Interviewer: An arginine on a helix of the target, a VRR-NUC domain protein, meets two helices of this 84-residue minibinder at once.

The target sequence is: MNMPRESAIERADRKNHKAAGRLLLKFVSPGRNGMPDDILLNPIPPEHQELVARYFRFVEYKKPKATPRADQLRRHAELRALGFTVDVIDSQSA

The starting binder is: NLKDSQAKSRIVSAKPLIKLLKKSGKPGAQKLIDEAEALIQEAKDIRQAYKEKGPSPEIDRKLRDVNQRMNDHLEKGTELLEAN

Computed backbone of the complex, before any changes:
């Protein structure tokens, strides 16, 4: 039996999480079936941030011809404000 | 050192922000560009001190502080770019 109004449930949850200082993100992984719908990110206390970074990082690969959008840079800032590590890898800077 | 690695990535993020601010022509963009350039230089200086002197509580604090300010600045810069 399908769950009715699944997108409405997700939308309400995302709003509640945002009000609580958390970030509920749609998880899109083309070419990999069966992944969960969302990732929930909680703020990481400063004393745990190094531990989390050993096991979980966001990684952006920047190509010279690709121009990042302002929204992409803003998302990096939001993730970092929660205490997550966002590695930005430029072939020239690596 | 995680904070040094984070500073490196923040420098990499600030360069495209400067390019976008320059192209935008928006009021207030030049101030944010100047601030980004100053923060990049400050982060590079602290990273060089880490390279020369190794880890210390003072260098760790400086890296933490500049990392915070660079990310706050990135947030401000992207807010300007997305404003109507």
């Amino acid at each position: 039996m399908n769950m009715p109004r699944e997108s409405a449930i997700e939308r309400a949850d995302r709003k509640n999480h945002k009000a609580a200082g958390r970030l509920l993100l749609k998880f899109v992984s083309p070419g990999r079936n069966g992944m969960p719908d969302d990732i929930l990110l909680n703020p990481i206390p400063p004393e745990h941030q190094e531990l989390v970074a050993r096991y979980f990082r966001f990684v952006e690969y920047k190509k010279p011809k690709a121009t990042p959008r302002a929204d992409q840079l803003r998302r990096h800032a939001e993730l970092r404000a929660l205490g997550f590590t966002v590695d930005v890898i430029d072939s020239q800077s690596a | 050192n995680l904070k040094d690695s984070q500073a490196k990535s923040r420098i990499v993020s600030a360069k495209p922000l400067i390019k976008l601010l320059k192209k935008s022509g928006k009021p207030g963009a030049q101030k944010l560009i100047d601030e980004a350039e100053a923060l990049i230089q400050e982060a590079k200086d602290i990273r060089q001190a880490y390279k020369e002197k190794g880890p210390s509580p003072e260098i760790d604090r400086k890296l933490r502080d500049v990392n915070q300010r660079m990310n706050d600045h990135l947030e401000k810069g992207t807010e300007l770019l997305e404003a109507n």

How do they fit together?

Designer: Every structure and binding effect here is computed, not measured. That arginine is target R80, and it touches binder R10 and S13 on helix 1 and N71 on helix 3. Helix 1 also reaches the target's strands and loops, while helix 3 follows the target helix carrying L73, R74 and A77.

Interviewer: The starting binder is our first reference. Imagine it with K8G/L17I. How would its affinity compare?

Designer: Predicted affinity is far lower. In helix 1, K8 has no steady contact and L17 only grazes target L73, and the variant has no reliable pose. Those contacts explain little, though glycine may destabilize the helix.

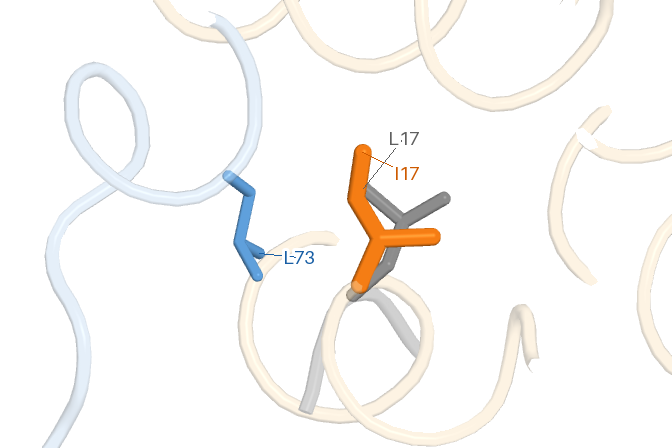
L17I near target L73, overlaid on the reference pose, with the old side chain gray, the new one orange and target residues blue. In every panel, a dashed line is a polar contact in that particular model; the text follows the consensus of the predictions, so the two can differ.

Interviewer: Is S9Y/E79A beneficial, detrimental or neutral?

Designer: Strongly detrimental, by prediction. S9 on helix 1 brushes target R80, V86, D87 and V88, and E79 on helix 3 forms a salt bridge with target R74. No convincing pose remains. Tyrosine may crowd the strand, but the two effects can't be separated.

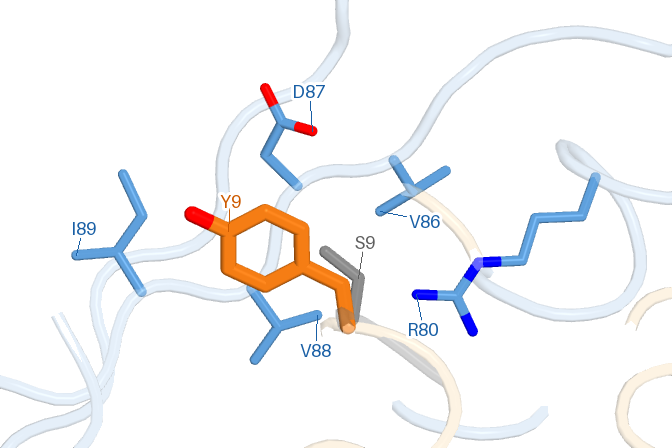
S9Y overlaid on the reference pose, beside target R80 and V86 through I89.

Interviewer: Is V12I/L20F likely to harm binding?

Designer: No, it is predicted to be neutral, so the reference stays. In helix 1, I12 rests on target V88 as valine does. L20 touches target A70, and the larger F20 adds target P68, R69 and L73. Other contacts shift, and losing the hydrogen bond from binder S13 to target R80 may offset the gains.

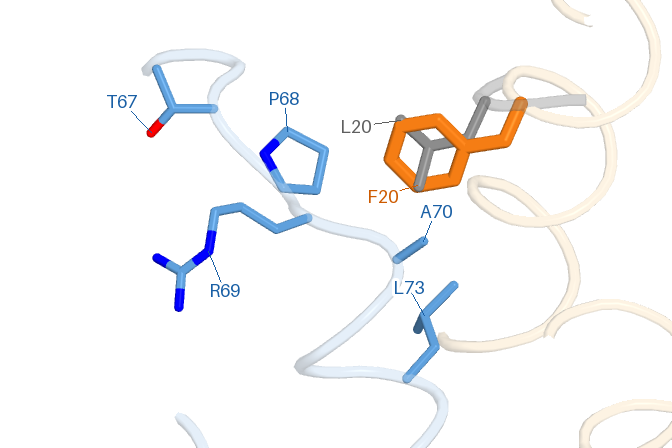
L20F beside target P68, R69, A70 and L73.

Interviewer: Say Q6K/T78V goes in. Gain, loss or no real change?

Designer: A predicted loss. Q6 on helix 1 hydrogen-bonds to target T85, and T78 on helix 3 lies against target L73 and R74. The variant's placement is uncertain. Lysine may replace that bond poorly, or threonine's hydroxyl may be missed.

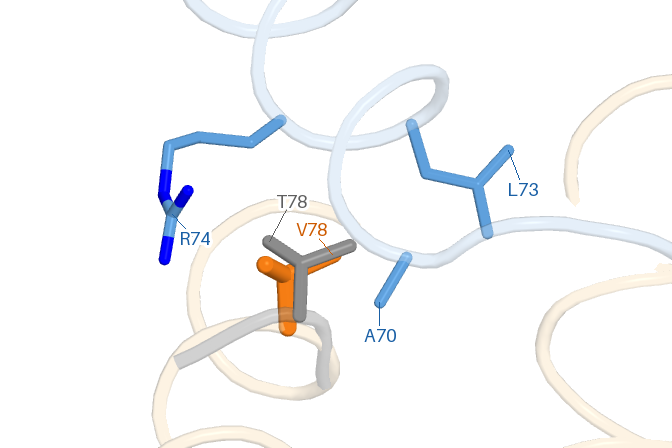
T78V beside target A70, L73 and R74.

Interviewer: Does S9N/R10V hurt binding?

Designer: Yes, it is expected to hurt badly. In helix 1, S9 skims the target strand, and R10 leans on target R80 despite their like charges. No dependable pose emerges. Perhaps arginine's packing outweighs the repulsion, or asparagine fits poorly by the strand.

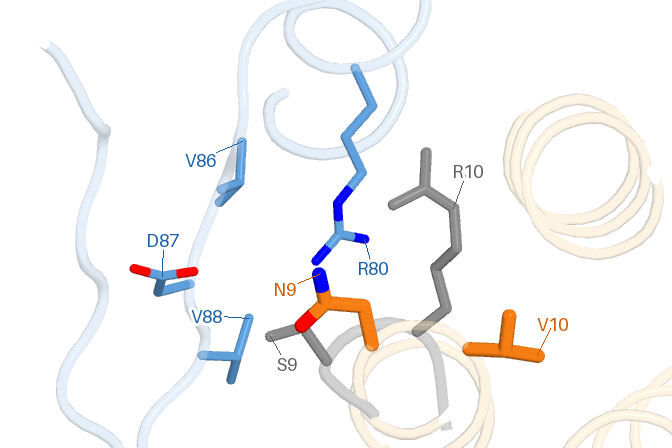
S9N/R10V overlaid on the reference pose, near target R80, V86, D87 and V88.

Interviewer: Could L20F/E82Q cost the binder some grip?

Designer: Yes, the modelled grip loosens sharply. E82 on helix 3 forms a salt bridge with target R74 and hydrogen-bonds to the backbone of target D71. The new contacts are unclear. Since L20F is tolerated alongside V12I, I suspect the loss of E82's charge.

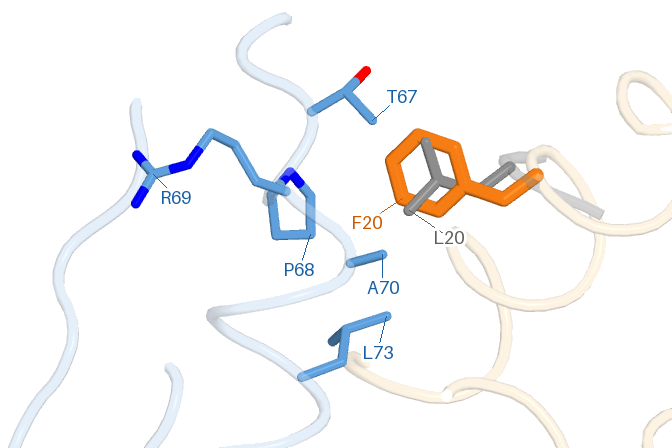
L20F with target T67 through A70 and L73.

Interviewer: Imagine changing only L2M/L20I. How does affinity compare?

Designer: Computed affinity is lower than the reference's. At opposite ends of helix 1, L2 meets target E50 and A53, and L20 meets target A70. The variant can't be placed with confidence. Both replacements remain hydrophobic, so shape may matter.

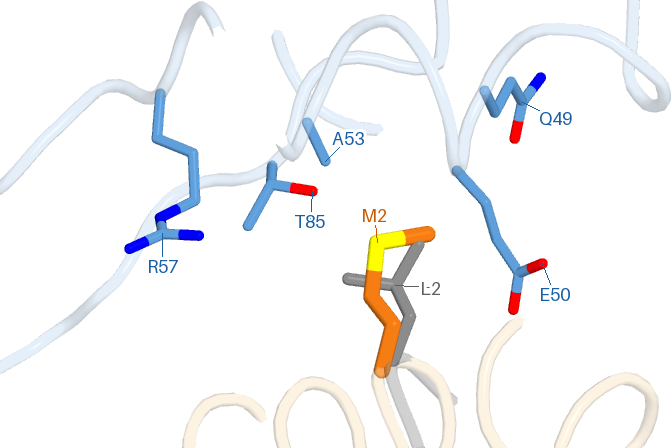
L2M near target E50, A53 and R57.

Interviewer: Choose a label for L2K/V12W: beneficial, detrimental or neutral.

Designer: Detrimental, by a large predicted margin. Lysine puts a charge where leucine nestles against target E50 and A53, and tryptophan puts a double ring where valine meets target V88. With no settled pose, lost hydrophobic packing and crowding are only possibilities.

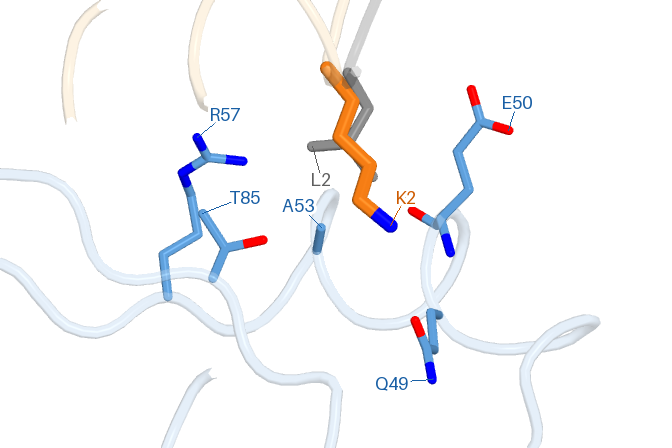
L2K near target E50, A53 and R57.

Interviewer: Is V12Y/N71F likely to be harmful?

Designer: Yes, predictions make it very harmful. V12 touches target V88, while N71 on helix 3 sits against target A77 and R80 and hydrogen-bonds to the A77 backbone. Phenylalanine cannot make that bond, and either ring may be too bulky, though no trustworthy pose shows it.

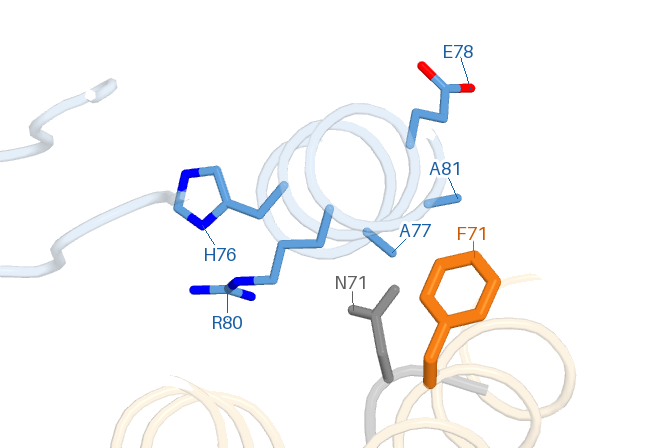
N71F beside target A77, R80 and A81.

Interviewer: Suppose the binder carries N71T/E82D. Gain, loss or no real change?

Designer: A large computed loss. Both helix 3 residues hydrogen-bond to the target backbone in the reference, and both become shorter. The variant's pose is unresolved. Aspartate keeps the charge, so I infer that reach matters at one position or both.

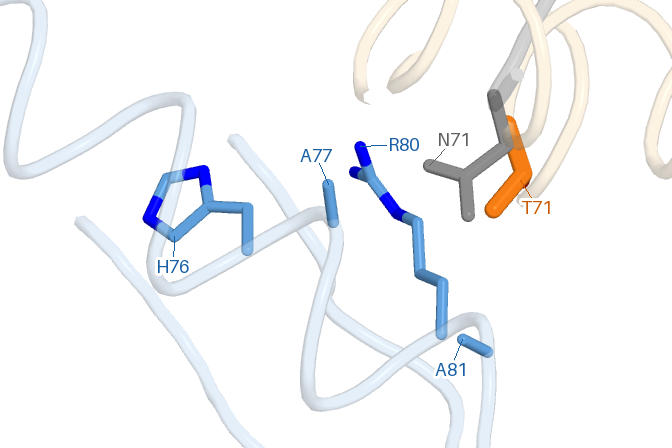
N71T beside target H76, A77, R80 and A81.

Interviewer: Does R10Q/T78Q hurt?

Designer: Yes, predicted binding falls steeply. R10 lies along target R80, and compact T78 tucks against target L73 and R74. Neither glutamine can be placed reliably. The first may give up packing, and the second may need too much room.

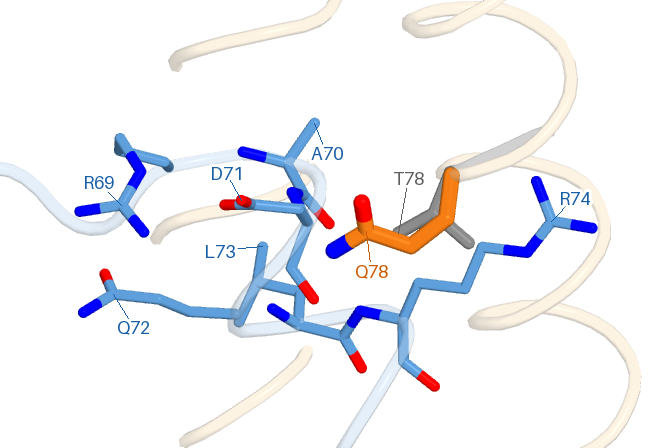
T78Q overlaid on the reference pose, with target R69 through R74.

Interviewer: Could P16S/E79K loosen the grip?

Designer: No, the predicted grip tightens, and this becomes the reference. P16 touches target P68, while S16 reaches target L73 too, and binder L20 adds target P68 and R69. Removing proline may let helix 1 settle better. K79 trades the salt bridge with target R74 for packing beside a like charge, so serine seems the likelier contributor, though neither mutation is isolated.

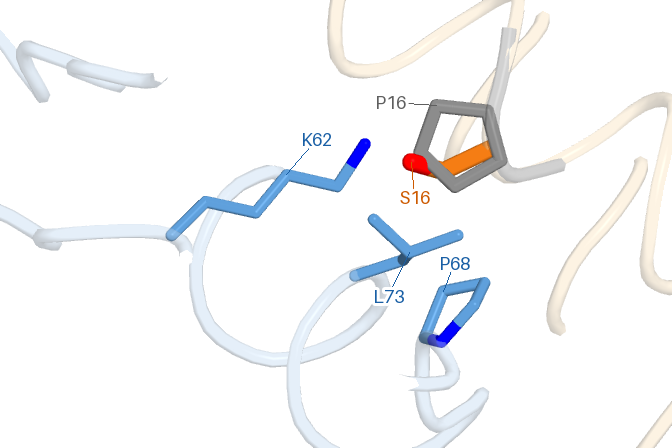
P16S near target K62, P68 and L73.

Interviewer: Imagine this reference with S13E/L74Y. How would affinity compare?

Designer: It is predicted to be far lower. S13 hydrogen-bonds to target R80, and L74 on helix 3 covers target L73 and A77. The variant has no credible pose. An acid should suit arginine, so glutamate's length or tyrosine's bulk may be the trouble.

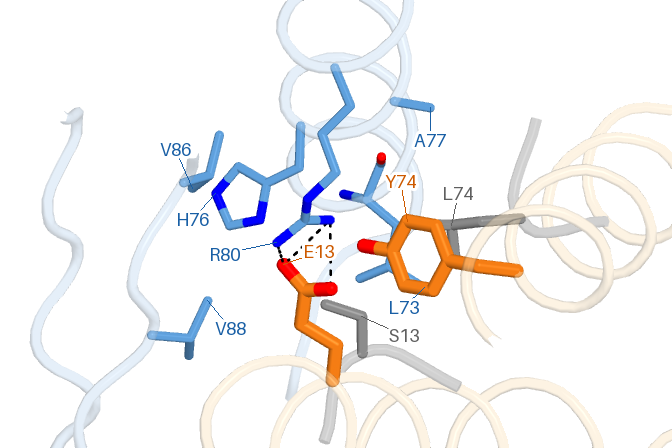
S13E/L74Y among target L73, H76, A77 and R80.

Interviewer: Which label fits L20Q/E75R: beneficial, detrimental or neutral?

Designer: Heavily detrimental in the prediction. L20 spans target P68, R69 and A70, but polar Q20 keeps only A70. On helix 3, E75 grazes target A77, whereas R75 meets target A81. Binder K3 gains a salt bridge to target E50, but R10 loses its packing on target R80 and N71 its hold on target A77, which suggests a wider disturbance.

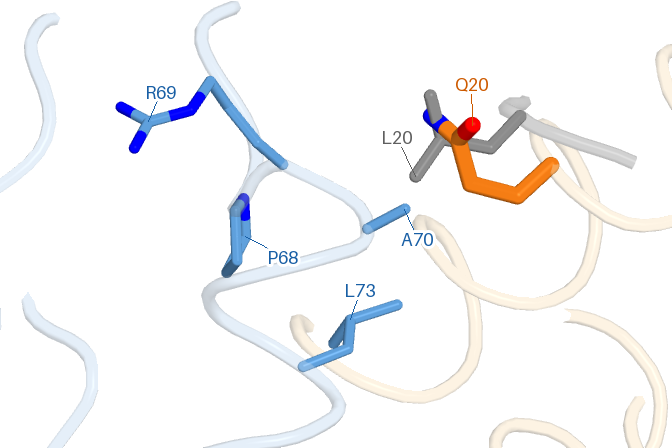
L20Q beside target P68, R69, A70 and L73.

Interviewer: Is S13D/E75F likely to harm binding?

Designer: No, it is predicted to be beneficial, and becomes the reference. Where serine offers a hydrogen bond, D13 forms a salt bridge with target R80, hydrogen-bonds to target H76 and touches target L73. F75 turns a glancing contact into packing across target R74, A77, E78 and A81. Binder S16 also gains a hydrogen bond to target K62, while K79 leaves target R74. Charge pairing and the ring's broad surface could both contribute.

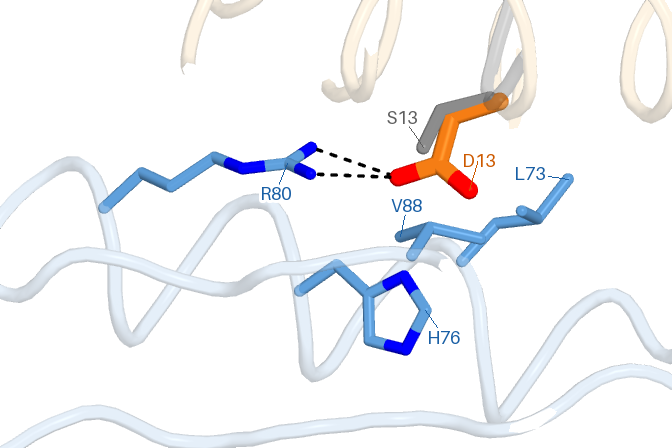
S13D among target L73, H76, R80 and V88.

Interviewer: Say V12I/A49E is added. Gain, loss or no real change?

Designer: No real change is expected, so the reference stays. V12 touches target V88 and D90, and the similar I12 keeps V88. Position 49, on helix 2, has no steady target contact either way.

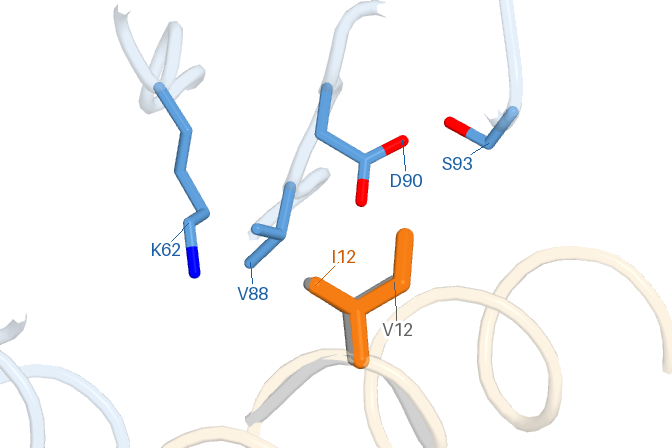
V12I near target K62, V88, D90 and S93.

Interviewer: Which design comes out best across the rounds?

Designer: The one carrying S13D/P16S/E75F/E79K. It has a confidently modelled interface and is predicted to bind far better than the start.

Its sequence is: NLKDSQAKSRIVDAKSLIKLLKKSGKPGAQKLIDEAEALIQEAKDIRQAYKEKGPSPEIDRKLRDVNQRMNDHLFKGTKLLEAN

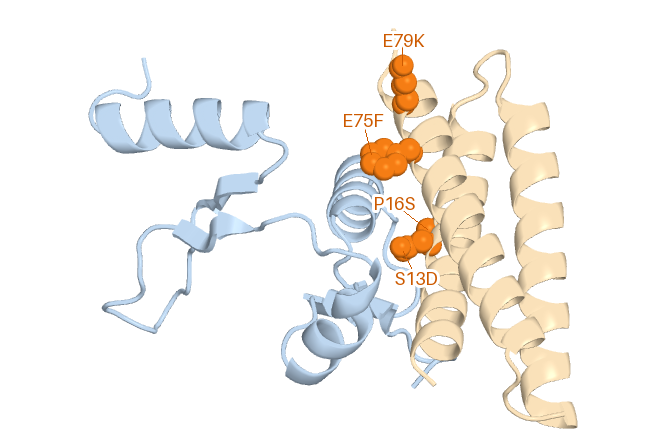
The final complex, target pale blue and binder pale orange, with the S13D/P16S/E75F/E79K side chains as orange spheres.

Interviewer: What does this target want from a binder?

Designer: The mutations come in pairs, so individual preferences are inferences. On helix 1, the predictions favor aspartate at 13 facing target H76 and R80, serine at 16 near target K62 and P68, and a hydrophobic side chain at 20 over target P68 through A70. Valine or isoleucine suits 12, with L2, Q6, small S9 and R10 retained.

On helix 3, they favor phenylalanine at 75 across the target helix, L74 and compact T78 against target L73, N71 reaching the backbone of target A77, and E82 pairing with target R74. The salt bridge from binder position 79 appears dispensable.

They disfavor variants with large rings at 9, 12, 71 or 74, glutamine at 20 or 78, or a shortened or uncharged side chain at 82.